User: The target is a beta-ketoacyl synthase N-terminal domain-containing protein from Pseudomonadota, possibly just one domain of it: MAGNLAATLASLPLKPGYYVATDTACSAASHATTVLLRREGIGGARDYCHFERIEQTGPQSYRVTQSCAELQGGLPAQTSVVTWTIPGATRFQTRSADGWEHRARHCEQSQMPADWQANDIGDVTG

The starting binder is a nanobody: DVQLQASGGGSVQAGGSLRLSCVASQNLNGKFDEGWYRQVPGSQRERVALIDGHQTFFAGSVEGRFTISRDNAKNSIYLQMNNLKPEDSAVYYCRAGNFGGYWGQGTQVTVSS

A model of the two together, with the target as the first chain:
């Protein structure tokens, strides 16, 4: 493996759609365990993070500069650098600068609780 | 800027109880889901309990023993930990956020057998 190789990418190599924390079944998803991954960012019910820069730092590793803001408005956006590990197109792990790790895998919309199934996410998945 | 401060940790014998508190520096007004995580040295932080609007979630290892509550007037959440076991020993952190968000400083919980 080459040393500190970094390539800038337009998007992460992940299937767009719902991702649920790996310790939670798709059918047991909640706002706190579920995010919607788009080409340009990732967010949940209460916040959204735009991917400002995506750099591949290894075969399965990426350094992502992301700007996150809560959706009600009133707090400024926060920019951070987060490490992503993507072993395949349907799962990821993130590690924030303070060392917290979040692991999630793709859930088909039909596997989600009823209120998520009613959402029109065709603009994300199409 | 939002700051979270966790407190209430300490040492207790197995079977005992502790109550953790987390105070936000300002009113978050439902902007984030809130909860507690824990970490043993050398391991990743584990989700323990969340409060998501009116619903709660608990890790299987603590279900039935821990409860979580919110006092919006005090910008605070609480974790009541009953029937503590040595494996509950960890640094406990409060968090407000979904994908982004804020972390409090840890508070040590030590349960001796």

Where do they meet?

Advisor: The site spans target strands carrying Val35, Ile42, Asp47, Glu70, Gln78 and Trp100, and loops carrying His31, Arg46 and Leu75. All three nanobody CDRs and part of the framework contact it. Numbering is sequential along each chain, with no antibody scheme. Every structure and binding effect here is computed, and none is measured.

User: The starting design is our template. Its CDR1 Lys31 forms a salt bridge with target Glu70, hydrogen-bonds to the Gly73 backbone and lies against Gln72 and Leu75. What does p.Lys31Ala do?

Advisor: It is predicted to diminish binding sharply, and the candidate has no reliable placement on the target. Alanine probably lacks both the reach and the charge for those contacts.

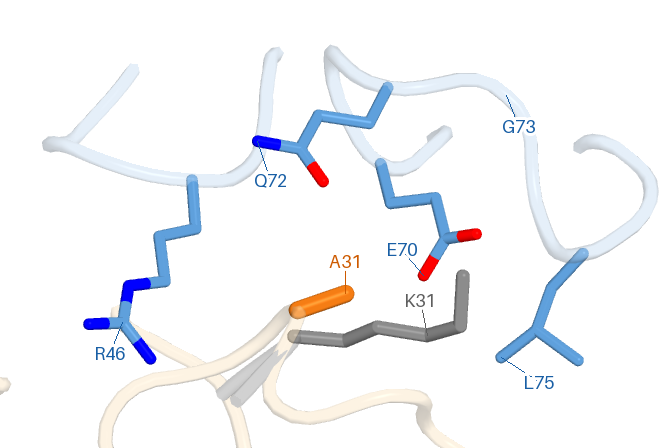
The p.Lys31Ala swap near target Glu70, Gln72, Gly73 and Leu75, with the old side chain gray, the new one orange and target residues blue. The close-ups each come from a single predicted structure, whose polar contacts are dashed; the discussion ignores those that don't recur across predictions.

User: In CDR3, Gly101 only grazes target Gln78. What about p.Gly101Asn?

Advisor: A large drop in binding is predicted, with no dependable bound structure. So faint a contact doesn't explain it, though the loop may need glycine's small size or backbone freedom.

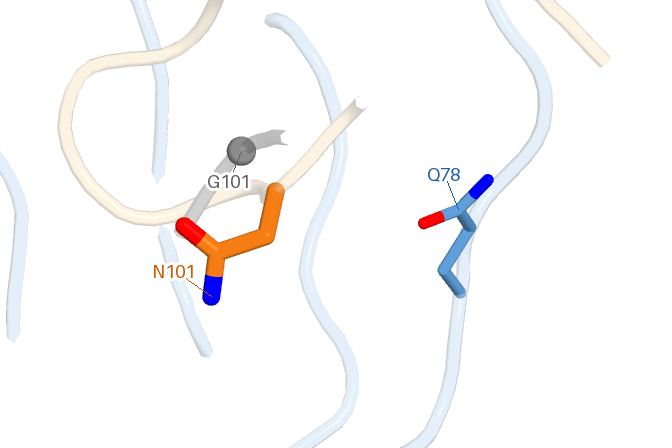
The p.Gly101Asn swap beside target Gln78.

User: CDR2 Asp52 rests against target His31, hydrogen-bonds to its side chain and backbone, and forms a salt bridge with Arg46. How does p.Asp52Glu fare?

Advisor: This swap is predicted to diminish binding greatly, leaving the docking uncertain. The charge is unchanged, so the extra methylene probably puts the carboxylate out of register with its partners.

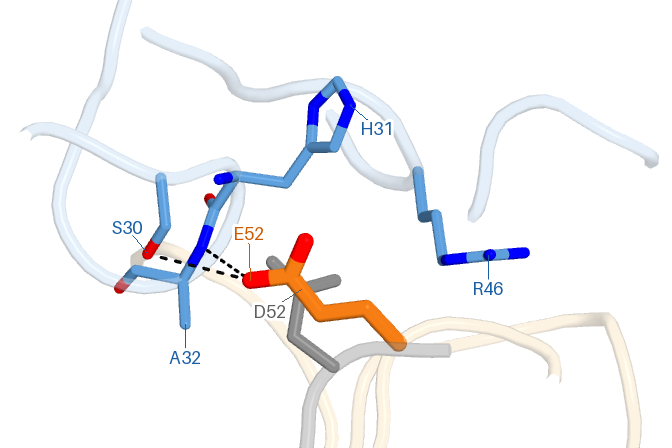
The p.Asp52Glu swap with target His31 and Arg46.

User: CDR3 Asn98 brushes target His31 and the stretch from Gly44 to Asp47. What follows from p.Asn98Gln?

Advisor: It is predicted to boost binding, and the candidate becomes the template. Gln98 hydrogen-bonds to the target's His31 backbone and, through its own backbone, to Asp47, while binder Phe99 and Gly100 lose their backbone bonds to Asp47. The longer side chain seems to bring the amide within reach of a partner that asparagine only skims.

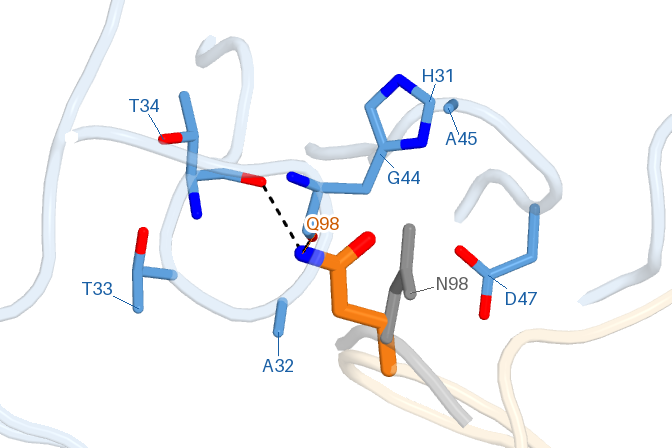
The p.Asn98Gln swap among target His31, Gly44, Ala45 and Asp47.

User: In this template, binder Asp52 still engages target His31 and Arg46. And p.Asp52Ala?

Advisor: The prediction is for much diminished binding, without a trustworthy arrangement of the complex. A methyl group offers neither a hydrogen bond nor a salt bridge, which probably accounts for the loss.

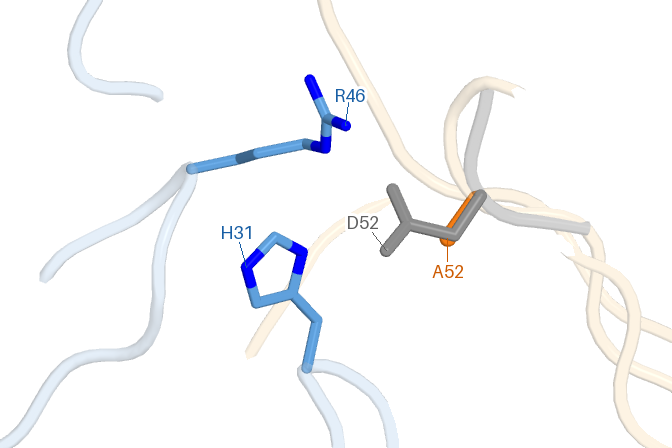
The p.Asp52Ala variant laid onto the earlier design's pose, with target His31 and Arg46.

User: Binder Lys31 lies along target Leu75 and Glu70, pairing with the latter's charge. What happens with p.Lys31Leu?

Advisor: Binding is predicted to diminish steeply, and no clear binding mode emerges. Leucine supplies more hydrocarbon than alanine but is also uncharged, suggesting that this spot needs lysine's long reach and positive tip.

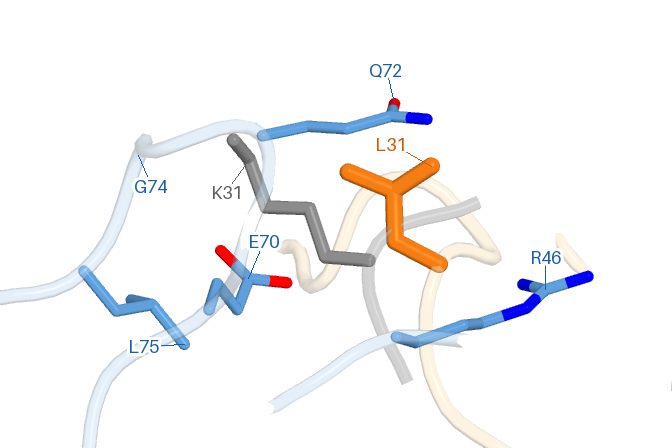
The p.Lys31Leu swap near target Glu70, Gln72 and Leu75.

User: CDR3 Gly97 has only a glancing contact with target Asp47. What is the effect of p.Gly97Ala?

Advisor: It is predicted to diminish binding severely, with the nanobody's position unresolved. The contacts offer little explanation; a methyl group might crowd the loop or restrict its shape.

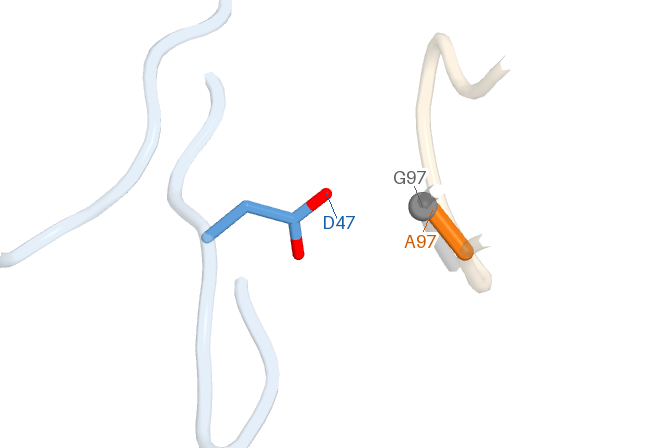
The p.Gly97Ala swap beside target Asp47.

User: Binder Gln98 hydrogen-bonds to the target's His31 backbone and to Asp47. How about p.Gln98Tyr?

Advisor: Expect binding to diminish greatly; the modelled complex is unreliable. A rigid aromatic ring probably cannot fit where the slender amide reaches the target backbone.

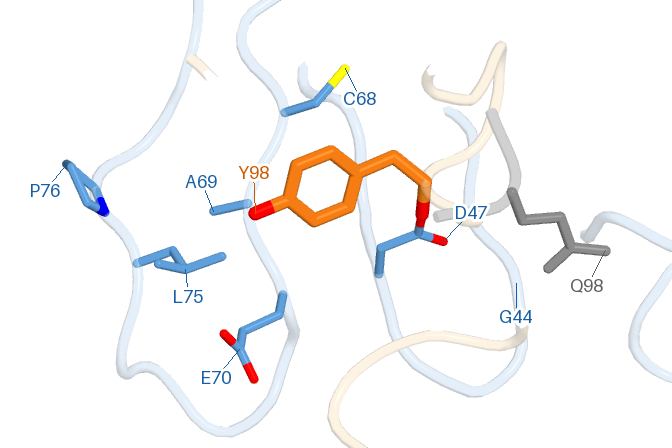
The p.Gln98Tyr swap with target Gly44, Asp47, Glu70 and Leu75.

User: CDR1 Asp33 makes a salt bridge with target Arg46. What does p.Asp33Phe bring?

Advisor: This candidate is predicted to diminish binding, and its placement is uncertain. The ring may be too bulky here, although this swap alone cannot separate added bulk from lost charge.

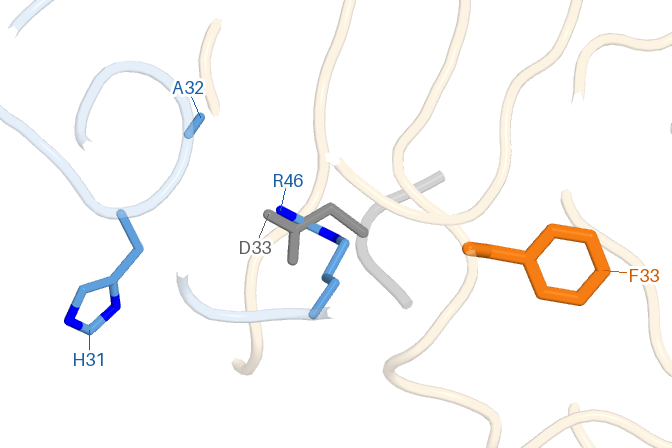
The p.Asp33Phe swap near target His31, Ala32 and Arg46.

User: Binder Asp52 bridges target His31 and Arg46. What does p.Asp52Glu do now that the template carries Gln98?

Advisor: Again it is predicted to diminish binding sharply, with no credible docking. The same result in both backgrounds supports the idea that the acid's length matters.

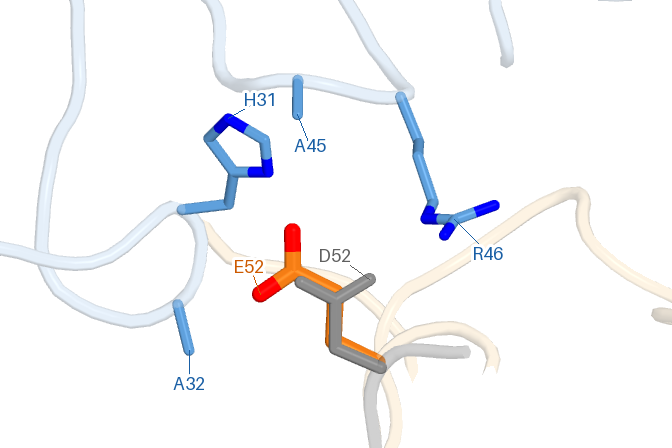
The p.Asp52Glu swap with target His31, Ala45 and Arg46.

User: CDR3 Phe99 nestles against target Val35, Ile42, Trp84, Phe92 and Thr94. What about p.Phe99Met?

Advisor: A boost in binding is predicted, so this becomes the template. Met99 keeps Val35 and Ile42, trades the other partners for Gly43 and Asp47, and makes a backbone hydrogen bond to Asp47. Binder Gly100 regains its own backbone bond to Asp47, and Gln98 adds one to the target's Ala45 backbone. A flexible hydrophobic chain may cover the patch while letting the loop settle better.

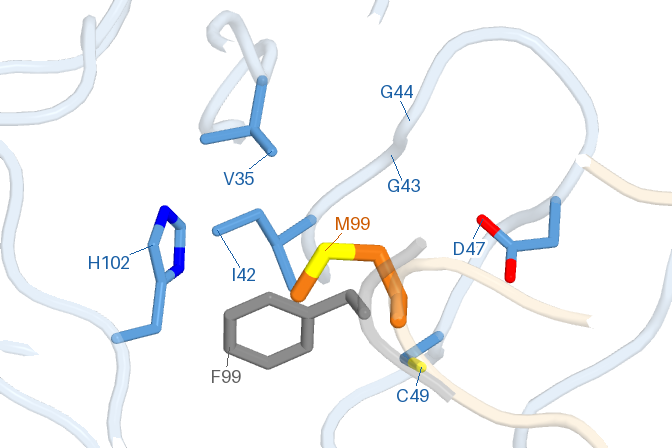
The p.Phe99Met swap among target Val35, Ile42, Gly43 and Asp47.

User: CDR2 Leu50 leans on target Ala32. How does p.Leu50Phe compare?

Advisor: It is predicted to diminish binding heavily, and no convincing complex results. The space against that alanine may be too tight for a ring.

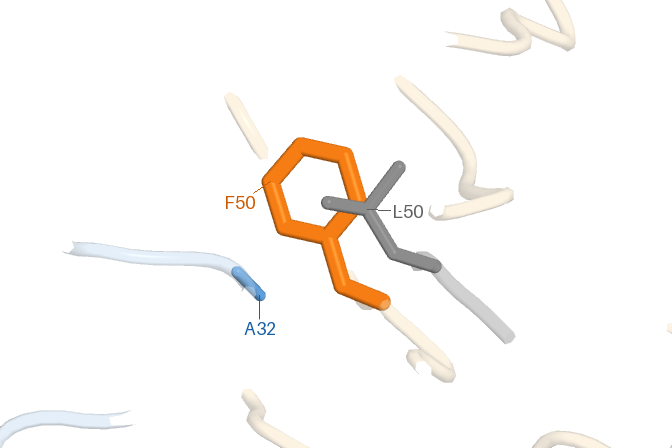
The p.Leu50Phe swap beside target Ala32.

User: Binder Asp33 still pairs with target Arg46. What comes of p.Asp33Ile?

Advisor: The swap is predicted to boost binding greatly and is carried into the template. Ile33 gives up the salt bridge and sits against target His31. Elsewhere, binder Gln44 picks up a hydrogen bond to target Arg103, and Met99 stops pressing on Asp47. A compact, branched hydrophobe apparently fits where phenylalanine does not, and the charge may be dispensable because binder Asp52 already pairs with Arg46.

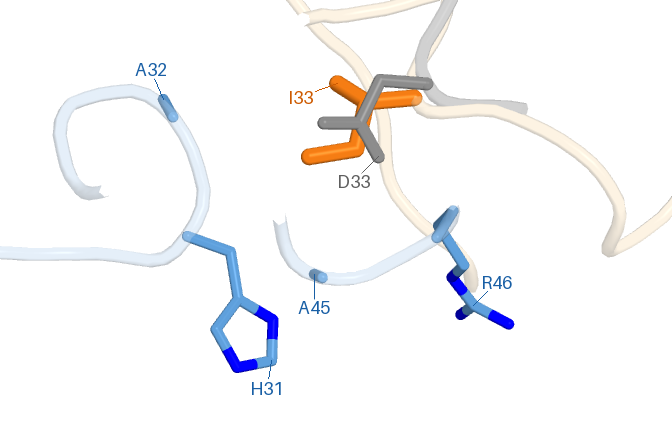
The p.Asp33Ile swap near target His31, Ala32 and Arg46.

User: With Ile33 in place, binder Asp52 hydrogen-bonds to target His31 and keeps that Arg46 salt bridge. What does p.Asp52Ala do here?

Advisor: Predicted binding diminishes drastically. The nanobody docks in another way, with Ala52 against target Leu71, which suggests that the aspartate helps fix its orientation.

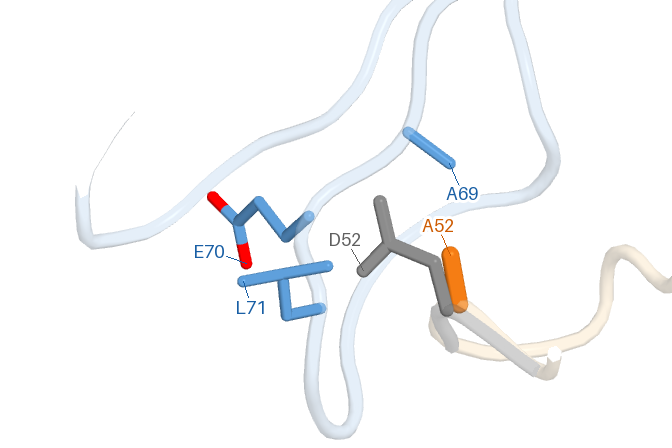
The p.Asp52Ala swap with the old binder laid onto the new pose, near target Ala69, Glu70 and Leu71.

User: CDR1 Phe32 lies against target Glu70 and Leu75. And p.Phe32Leu?

Advisor: That is predicted to diminish binding. Leu32 keeps those partners and adds target Asp47, while binder Ile33 gains contact with Arg46, and Met99 with Asp47 and Cys49. However, binder Lys31 loses its Glu70 salt bridge and its contact with Leu75. The ring may therefore help hold the neighbouring lysine in position.

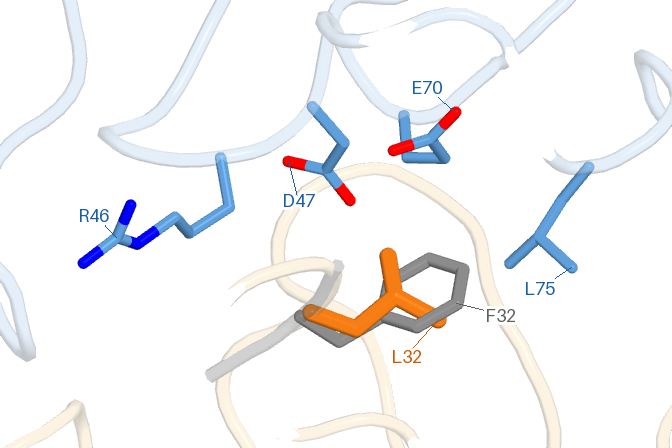
The p.Phe32Leu swap among target Arg46, Asp47, Glu70 and Leu75.

User: CDR3 Tyr102 rests on target Gln78 and hydrogen-bonds to it. What happens with p.Tyr102Gly?

Advisor: Greatly diminished binding is predicted, and the bound geometry is in doubt. Removing the side chain probably costs both interactions and may also loosen the loop.

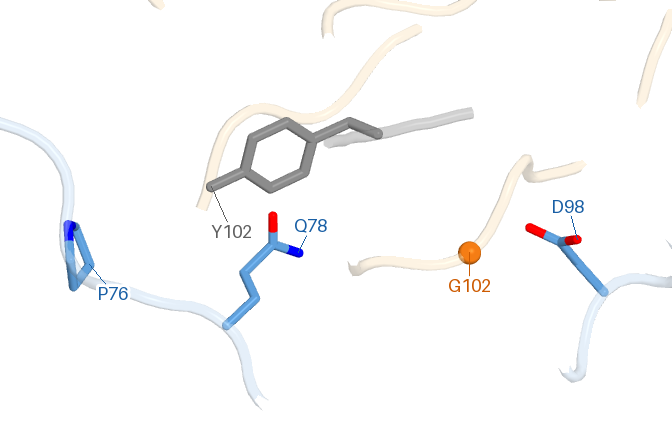
The p.Tyr102Gly variant laid onto the earlier design's pose, with target Pro76, Gln78 and Asp98.

User: Binder Ile33 contacts target His31. How does p.Ile33Ala fare?

Advisor: It is predicted to diminish binding by a wide margin. Ala33 merely skims target Arg46, and more distant contacts shift. Binder Arg45 gains contacts with target Asp98 and Gly99, and binder Arg47 trades its Asp23 salt bridge for a bond to the Ala32 backbone. Binder Gln44 loses its bond to Arg103, and Phe57 leaves Ser30. Isoleucine's advantage thus seems to involve filling space, beyond simply removing the acid.

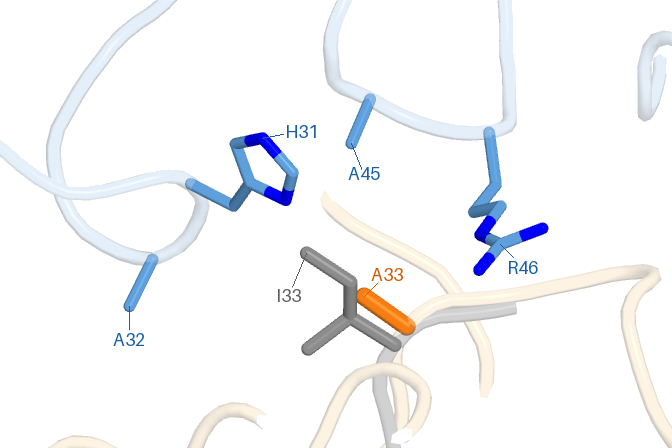
The p.Ile33Ala swap near target His31, Ala32 and Arg46.

User: CDR2 Gly53 has no consistent contact with the target. What about p.Gly53Glu?

Advisor: This swap is predicted to diminish binding strongly. Glu53 hardly reaches target Arg46, and binder Asp52 loses its salt bridge to that residue. Binder Phe32 moves from target Leu75 to Arg46, Gln98 gains contact with Gly44, and binder Arg45 loses its bond to the target's Asp98 backbone. The added acid may disturb the loop that aims Asp52.

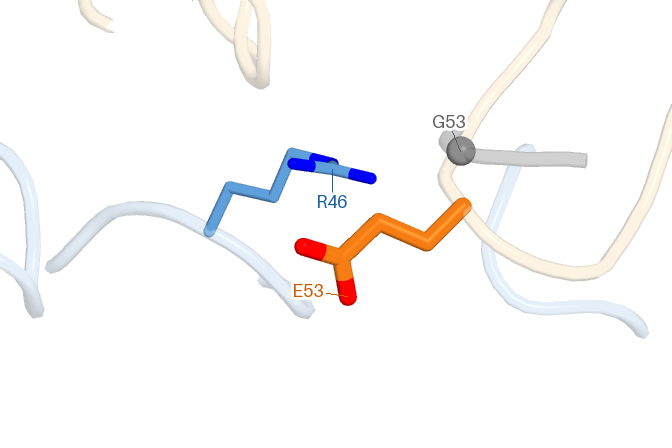
The p.Gly53Glu swap beside target Arg46.

User: Which design comes out best overall?

Advisor: The template carrying p.Asp33Ile/p.Asn98Gln/p.Phe99Met. Together these swaps are predicted to boost binding greatly over the start, and the interface is modelled with confidence.

Its sequence is: DVQLQASGGGSVQAGGSLRLSCVASQNLNGKFIEGWYRQVPGSQRERVALIDGHQTFFAGSVEGRFTISRDNAKNSIYLQMNNLKPEDSAVYYCRAGQMGGYWGQGTQVTVSS

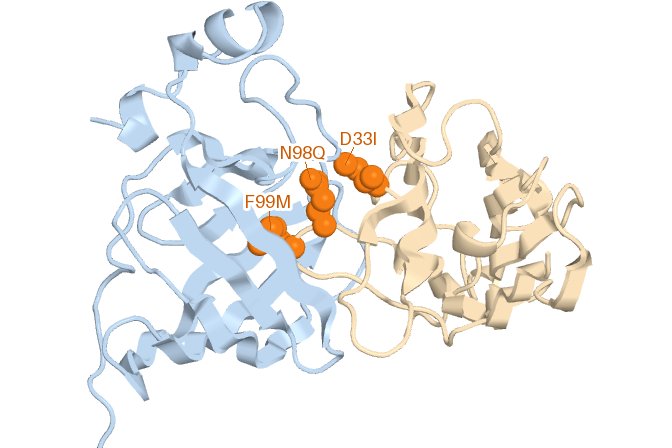
The whole final complex, with the target pale blue, the binder pale orange and the side chains that differ from the start as orange spheres.

User: So what does this target want from a binder?

Advisor: The predictions favor precisely sized polar anchors. Binder Lys31 offers a long, positive side chain to target Glu70, apparently supported by aromatic Phe32 against Leu75. Binder Asp52 offers a short acid to target His31 and Arg46. Binder Gln98 reaches the target backbone at His31, Thr34 and Ala45, and Tyr102 provides a ring and a hydrogen bond at target Gln78.

Around these, they favor medium-sized hydrophobic residues: binder Ile33 against target His31, Leu50 against Ala32, and Met99 against Val35 and Ile42. The framework also contributes, with binder Tyr37, Arg45 and Trp103 around target Trp100, and binder Arg47 paired with Asp23, though no swap tests these.

They disfavor aromatic rings at binder positions 33, 50 and 98, alanine at 33, neutral replacements for Lys31, shrinking Phe32 or Tyr102, and lengthening or removing the acid at 52. Binder glycines 53, 97 and 101 also look best left alone: they make little or no contact, yet the swap tried at each is predicted to diminish binding sharply.